Side-chain replacements in a minibinder against a peptidyl-prolyl cis-trans isomerase

The starting design was an 82-residue helical minibinder, modelled against a peptidyl-prolyl cis-trans isomerase. All structures and binding effects here were computed, and experiments would be needed to confirm them.

Target: MDQHTGRQTAVILETSMGVIQLELYSHHAPKTCHNFSELANRGYYNGTVFHRVVADFMAQGGDPTGTGRGGRSIYGDKFEDEIHPELRFTGAGILAMANSGPNSNTSQFFLTLAPTPHLDKKHTIFGRVQEGLKVLERIGSVNVDSEDRPREPVKILKARVVEKQA

Starting design: LTEEQINAYYNSILREEPHDMRIALIYTAARRFAREGVKAKYVKKLYEIVKKFKKKYPDNPEYAEAYEFVKRVYKEAKKRNQ

The two are predicted to dock like this:
Amino acid sequence: MDQHTGRQTAVILETSMGVIQLELYSHHAPKTCHNFSELANRGYYNGTVFHRVVADFMAQGGDPTGTGRGGRSIYGDKFEDEIHPELRFTGAGILAMANSGPNSNTSQFFLTLAPTPHLDKKHTIFGRVQEGLKVLERIGSVNVDSEDRPREPVKILKARVVEKQA
Amino acid sequence: LTEEQINAYYNSILREEPHDMRIALIYTAARRFAREGVKAKYVKKLYEIVKKFKKKYPDNPEYAEAYEFVKRVYKEAKKRNQ
Repeated sequence: MDQHTGRQTAVILETSMGVIQLELYSHHAPKTCHNFSELANRGYYNGTVFHRVVADFMAQGGDPTGTGRGGRSIYGDKFEDEIHPELRFTGAGILAMANSGPNSNTSQFFLTLAPTPHLDKKHTIFGRVQEGLKVLERIGSVNVDSEDRPREPVKILKARVVEKQA
Repeated sequence: LTEEQINAYYNSILREEPHDMRIALIYTAARRFAREGVKAKYVKKLYEIVKKFKKKYPDNPEYAEAYEFVKRVYKEAKKRNQ
């Protein structure tokens, strides 16, 4: 919740399996949340898939190429991590940036399906599933191929930003 | 767990490039194998995979830690399977 204005920034993922509402932690990760919400506003995530789903671990998406190797930030290149010790991978439904090492954030993100404490301090946590955890659970249970790709694509049909009154 | 689901964990671990994701996957698989009572032969394969990464990346102590964790899971699986 954005304590400064009394407003809460959320992003709605309208997926092929249902709706997930994400609360963004703009205070803890302002640069990351700005990137994510701006990409959503630009339609960058529309038509993308959760290209990798690993049971009891996480569902990953946000790559317009769908290959796991793509995606750009609004900043034109990789940007720094926003790590805070009070934010830990304690359960399902945590929203975090995928990366290829320190300070390599672009557009790819994941939603946890279970606690992943060995990722603590290594990925920017910038939000959580506020509504739609049952949808996320169903996404996490889809049949996948040998590369963890859902056999029936799980699409983000539309990502949109909403501002909620606290 | 089915054999297909178990094999998926091996493949995910072997394919993963970043160490932190691979290590997290190793723990995910090990915990699920323990929780589901997976047969010792399948836990043994996970143990051998992690042993290989421990040997390949001796400068990364997290692989040694994961190896010791999986070793304990394997020992417990052997007791169950007798």

The binder's second helix lay across the target's Phe57 and Leu119, with Met21 and Ala24 touching both and Leu25 and Thr28 also meeting Phe57. From the first helix, Tyr9, Ser12 and Arg15 made polar contacts with the target's Ala55 and its loop from Ser146 to Asp148. Salt bridges joined the binder's Glu16, Arg35 and Glu62 to the target's Arg52, Asp56 and Lys122, respectively.

1. The first mutant had asparagine in place of Pro18, in the loop between the binder's first two helices. It came out ahead in the prediction. Proline, which cannot donate a hydrogen bond, had only grazed the target's Asn99, whereas asparagine bonded to both its backbone and its side chain, probably explaining the gain. The binder's Glu17 and Asp20 also gained salt bridges to the target's Arg69 and Lys122, although Asp20 left Leu119 and His123 and the binder's Arg15 drew near the like-charged target Arg52. This became the best design so far.

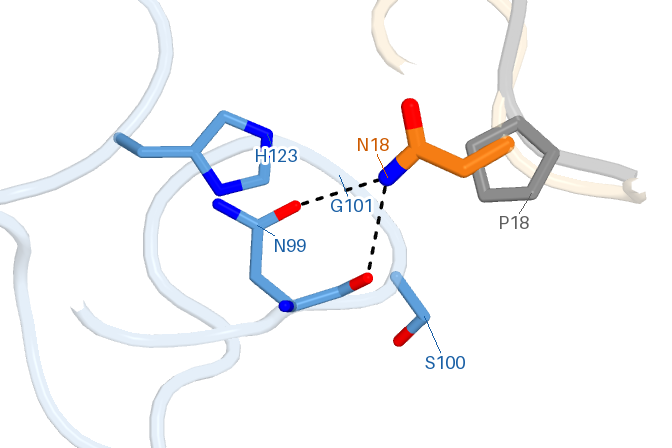
Asparagine (orange) in place of Pro18 (gray), with the target's Asn99, Ser100, Gly101 and His123 in blue. Only one of the repeated predictions is pictured each time, with dashes for its possible hydrogen bonds; the text goes by what most predictions agree on, which may be fewer bonds.

2. Arginine in place of Lys45, in the binder's third helix, was predicted to be neutral. Neither side chain made lasting contact with the target, and the charge stayed the same. Lys45 was retained.

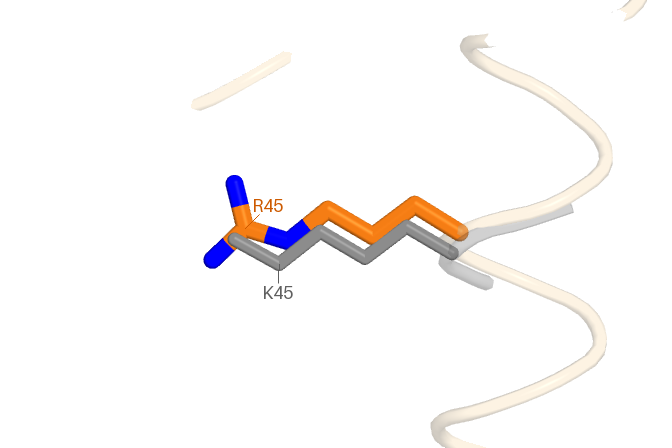
Arginine in place of Lys45, with no target residue near enough to be drawn.

3. With valine in place of Leu25 and methionine in place of Arg32, both in the second helix, predicted affinity decreased. Leucine had reached the target's Val54 and Phe57, but the shorter valine reached only Phe57. Methionine still lay against the target's Asp56 but could not make arginine's salt bridge to it. Either loss could have been responsible, and neither replacement was kept.

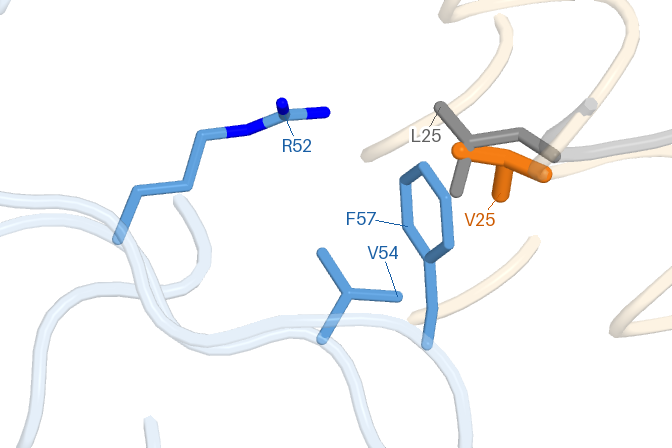
Valine in place of Leu25, near the target's Arg52, Val54 and Phe57.

4. Glycine in place of Ala8 and alanine in place of Arg15, both in the first helix, left predicted affinity about the same. Position 8 only brushed the target's Asp148 either way. Arg15 had hydrogen-bonded to the backbone of the target's Ser146 and Glu147 and paired with Asp148, and alanine did none of this. Relief of repulsion from the target's Arg52 may have offset the loss. The pair was not adopted.

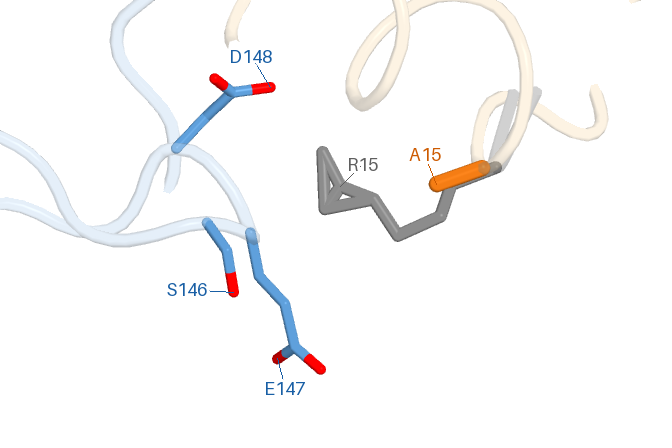
Alanine in place of Arg15, beside the target's Ser146, Glu147 and Asp148.

5. A mutant with phenylalanine in place of Leu25 and tryptophan in place of Arg32 came out far behind in the prediction. It could not be placed on the target with confidence, so its contacts were unknown. The larger rings may not have fitted where leucine met the target's Val54 and Phe57 and arginine met Asp56, and the charge partner for Asp56 was gone too. Both original residues stayed.

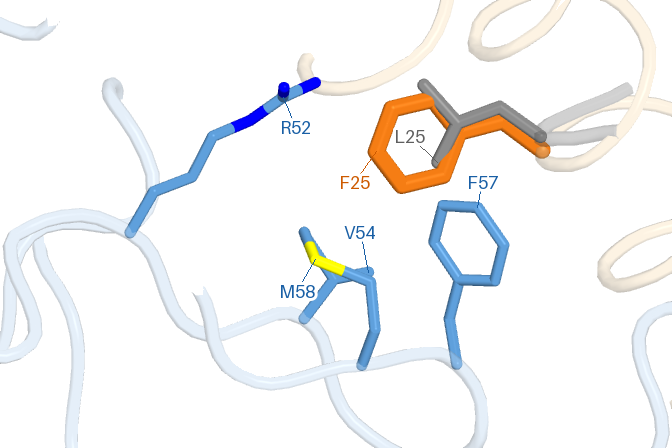
Phenylalanine in place of Leu25 in an uncertain pose, with the target's Arg52, Val54, Phe57 and Met58.

6. Serine in place of Arg15, together with glutamine in place of Asp20 at the start of the second helix, was predicted to be deleterious. Serine lost arginine's hold on the target loop, and glutamine touched the target's Lys122 without a salt bridge. The binder also lost its links from Glu17 to Arg69, Asn18 to the Asn99 backbone, and Glu62 to Lys122. Since shortening Arg15 had been tolerated in mutant 4, glutamine was the likelier cause, though it was not tested alone. The mutant was set aside.

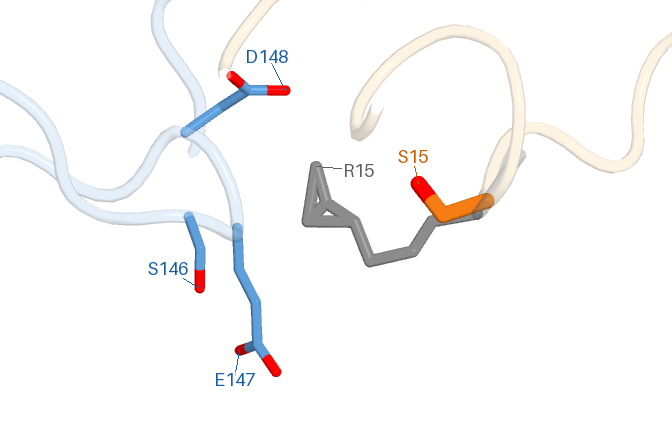
Serine in place of Arg15, facing the target's Ser146, Glu147 and Asp148.

7. Predicted affinity increased with asparagine in place of Asp20. The new side chain stayed against the target's Lys122 but gave up the salt bridge, so the contacts alone did not explain the gain. A neutral group may be cheaper to strip of water here, and asparagine, unlike the longer glutamine, preserves aspartate's reach. This became the best design so far.

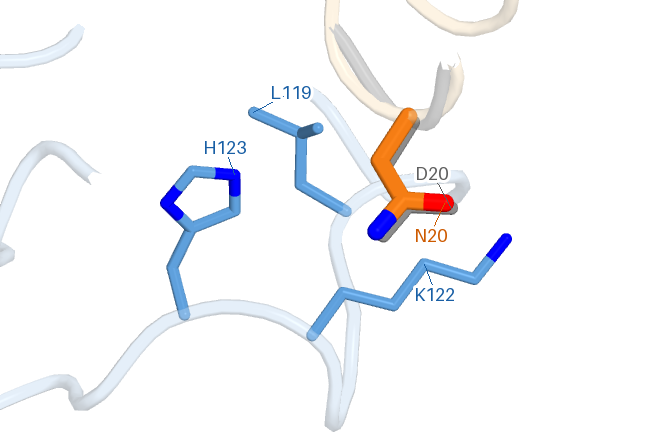
Asparagine in place of Asp20, near the target's Leu119, Lys122 and His123.

8. Isoleucine in place of Thr28, in the second helix, gave lower predicted affinity. Threonine had rested against the target's Asp56, and isoleucine touched Phe57 as well, so the added contact did not account for the result. Possibly a larger, wholly nonpolar group sat poorly beside the carboxylate. Thr28 was kept.

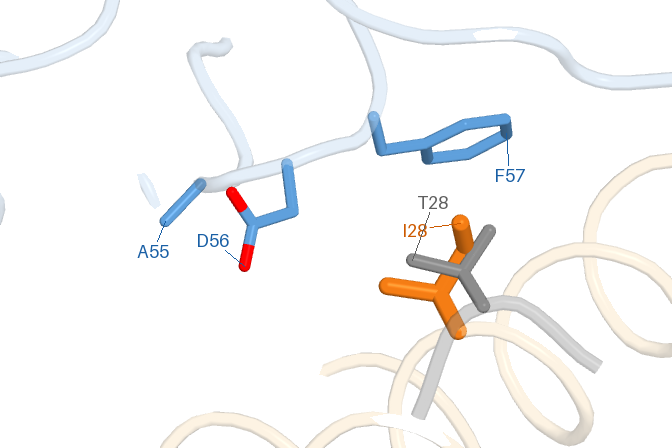
Isoleucine in place of Thr28, beside the target's Ala55, Asp56 and Phe57.

9. Leucine in place of Ala8 and asparagine in place of Arg31 were together predicted to be beneficial. Alanine had no lasting contact in the best design so far, while leucine reached the target's Val144. In the second helix, Arg31 had only skimmed the target's Pro117 and His118, and asparagine stood clear. The binder's Asn20 gained a hydrogen bond to Lys122, and its Arg15 moved away from both Arg52 and Asp148. The new hydrophobic contact was a plausible cause, but the replacements were not separated. Both were carried forward.

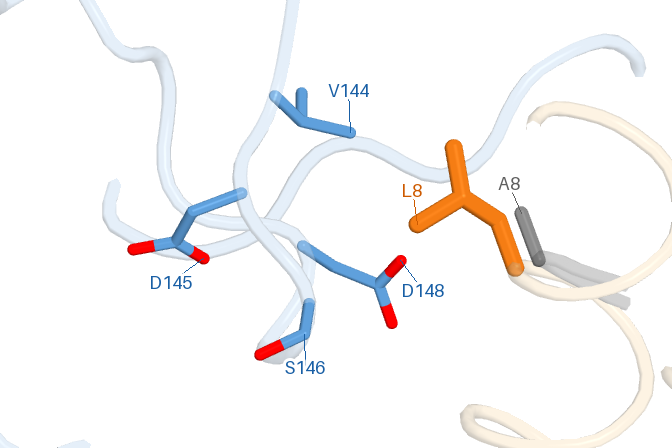
Leucine in place of Ala8, with the target's Val144, Asp145, Ser146 and Asp148.

10. Phenylalanine in place of Met21 made little difference to predicted affinity. Methionine had occupied a largely hydrophobic pocket formed by the target's Phe57, Met58, Leu119 and His123, and the ring met all four plus Phe110. However, the binder's Asn20 lost its hydrogen bond to Lys122 and its Thr28 slipped off Phe57, perhaps cancelling any benefit. Met21 remained.

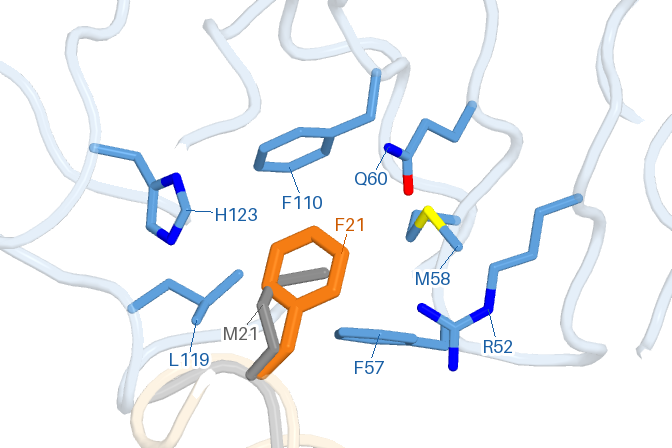
Phenylalanine in place of Met21, among target residues including Phe57, Met58, Phe110, Leu119 and His123.

11. The mutant with asparagine in place of Tyr27 and tyrosine in place of Arg32, both in the second helix, came out behind in the prediction. Asparagine kept tyrosine's contact with the target's His118 and added a hydrogen bond, though with a much smaller surface. Tyrosine at 32 hardly reached the target's Asp56, and the salt bridge vanished. That loss, the missing ring at 27, or both could explain the result. Neither replacement was kept.

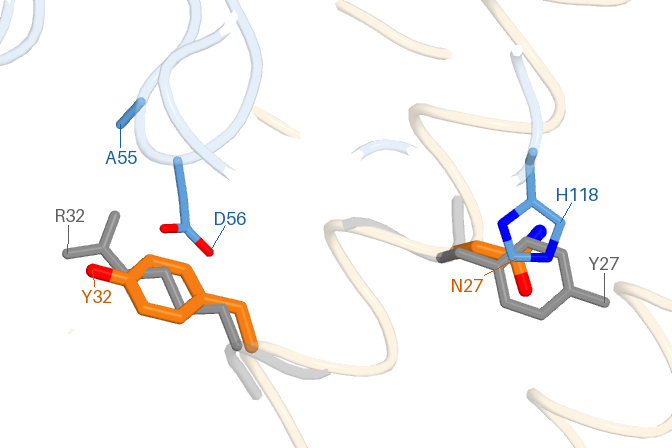
Asparagine in place of Tyr27 and tyrosine in place of Arg32, with the target's Ala55, Asp56 and His118.

12. With glutamine in place of Arg35, late in the second helix, predicted affinity was essentially unchanged. Arginine's salt bridge to the target's Asp56 disappeared, and glutamine made no lasting contact. The bridge may have mattered little because the binder's Arg32 already paired with that aspartate. Arg35 stayed.

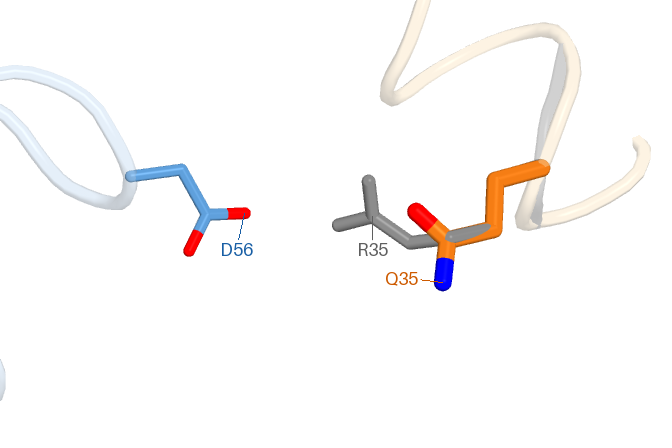
Glutamine in place of Arg35, near the target's Asp56.

13. Predicted affinity was lower with phenylalanine in place of Tyr9 and leucine in place of Tyr27. Tyr9 had leaned on the target's Val54 and hydrogen-bonded to the Ala55 backbone. Lacking the hydroxyl, phenylalanine made only glancing contact there. Leucine still touched the target's His118. The lost hydrogen bond was the more visible change, but the missing ring at 27 could also have contributed. Both tyrosines were retained.

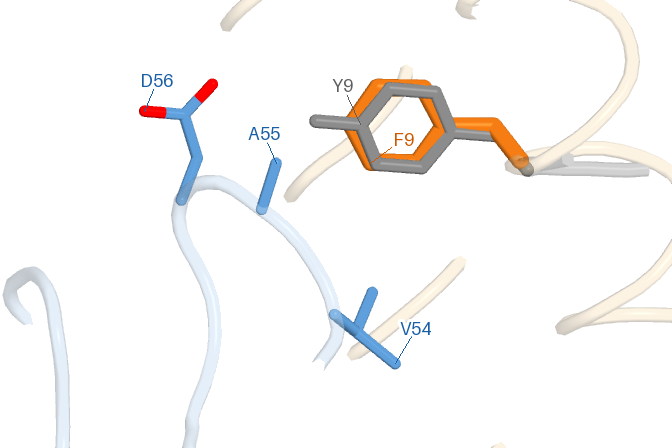
Phenylalanine in place of Tyr9, beside the target's Val54, Ala55 and Asp56.

14. Alanine in place of Arg35 was predicted to be neutral. The salt bridge to the target's Asp56 was again lost, and the binder's Thr28 left Phe57. Together with mutant 12, this suggested that position 35 contributed little. The best design so far was unchanged.

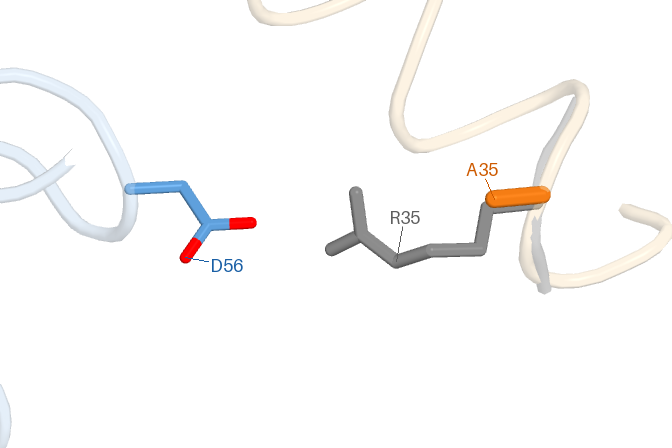
Alanine in place of Arg35, near the target's Asp56.

15. Histidine in place of Met21 decreased predicted affinity. It kept contact with the target's His123 but lost Phe57, Met58 and Leu119. Since phenylalanine had been tolerated, the difficulty was probably histidine's polarity in a greasy pocket rather than its ring. Methionine was kept.

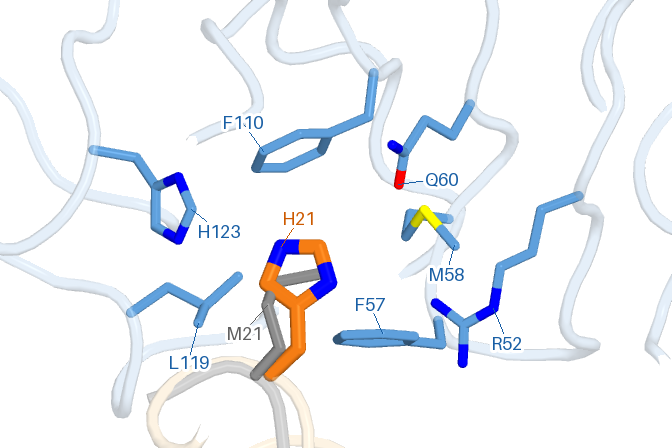
Histidine in place of Met21, with target residues including Phe57, Met58, Leu119 and His123.

16. Arginine in place of Glu16, in the loop after the first helix, came out level in the prediction. Glutamate had formed a salt bridge with the target's Arg52. Arginine lay against that like-charged residue but paired with the target's Asp148, which may have compensated. The binder's Leu25 also lost touch with Val54. Glu16 stayed.

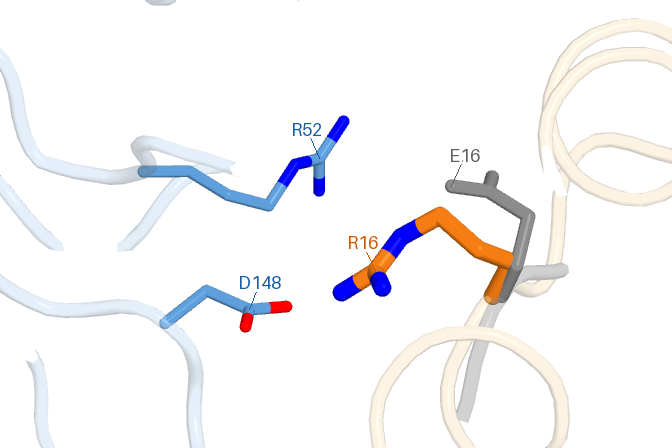
Arginine in place of Glu16, with the target's Arg52 and Asp148.

17. Aspartate in place of Asn20, combined with leucine in place of Tyr27, was predicted to be deleterious. Aspartate traded the hydrogen bond to the target's Lys122 for a salt bridge, and leucine still met His118. The binder's Arg15 regained bonds to Glu147 and Asp148, while its Met21 lost Met58. The result agreed with the preference for asparagine in mutant 7, though leucine may have shared the cost. Neither replacement was adopted.

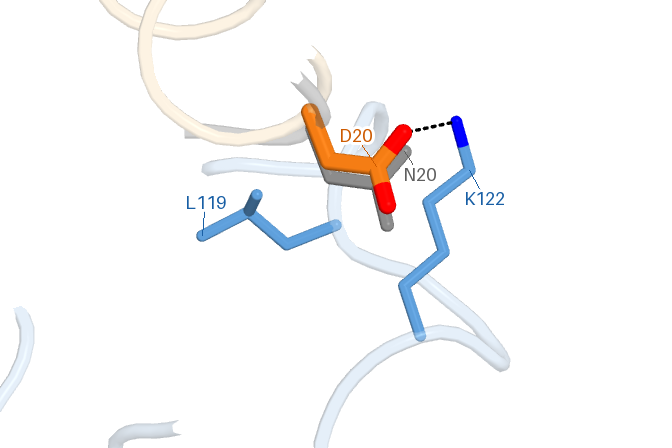
Aspartate in place of Asn20, near the target's Leu119 and Lys122.

The best design overall was mutant 9, carrying Leu8, Asn18, Asn20 and Asn31. It came out far ahead of the starting design in the prediction, with a confidently modelled interface.

Final design: LTEEQINLYYNSILREENHNMRIALIYTAANRFAREGVKAKYVKKLYEIVKKFKKKYPDNPEYAEAYEFVKRVYKEAKKRNQ

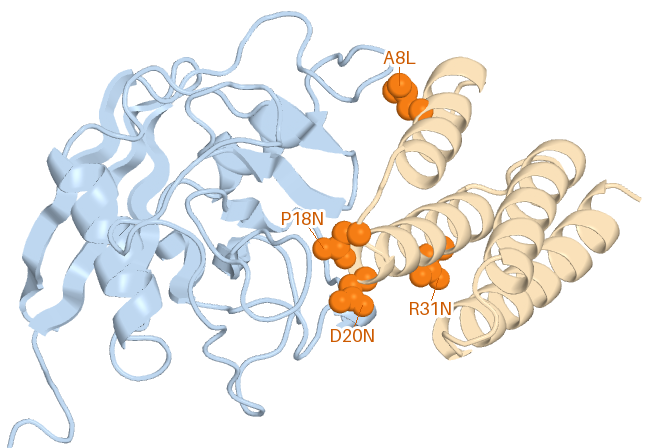
The final complex, with the target in pale blue, the binder in pale orange and the side chains that differ from the start as orange spheres.

For this target, the predictions favor a hydrophobic centre with closely fitted polar contacts around it. Binder position 21 suits methionine or phenylalanine, but not histidine, in the pocket formed by the target's Phe57, Met58, Leu119 and His123, with Ala24 and Leu25 covering Phe57 alongside. The clearest gains came from asparagine at 18, bonding to the target's Asn99, and asparagine at 20, against Lys122. Position 28, beside the target's Asp56, favors threonine over isoleucine.

On the weaker evidence of paired replacements, the predictions also favor leucine at 8 against the target's Val144, introduced with asparagine at 31. They support keeping the binder's Tyr9 for the Ala55 backbone, Tyr27 for His118 and Arg32 for Asp56, and avoiding a change of size at 25, especially large rings at both 25 and 32. Binder positions 15, 16, 35 and 45 appear more tolerant. Neither an extra contact nor a salt bridge was enough by itself to raise predicted affinity.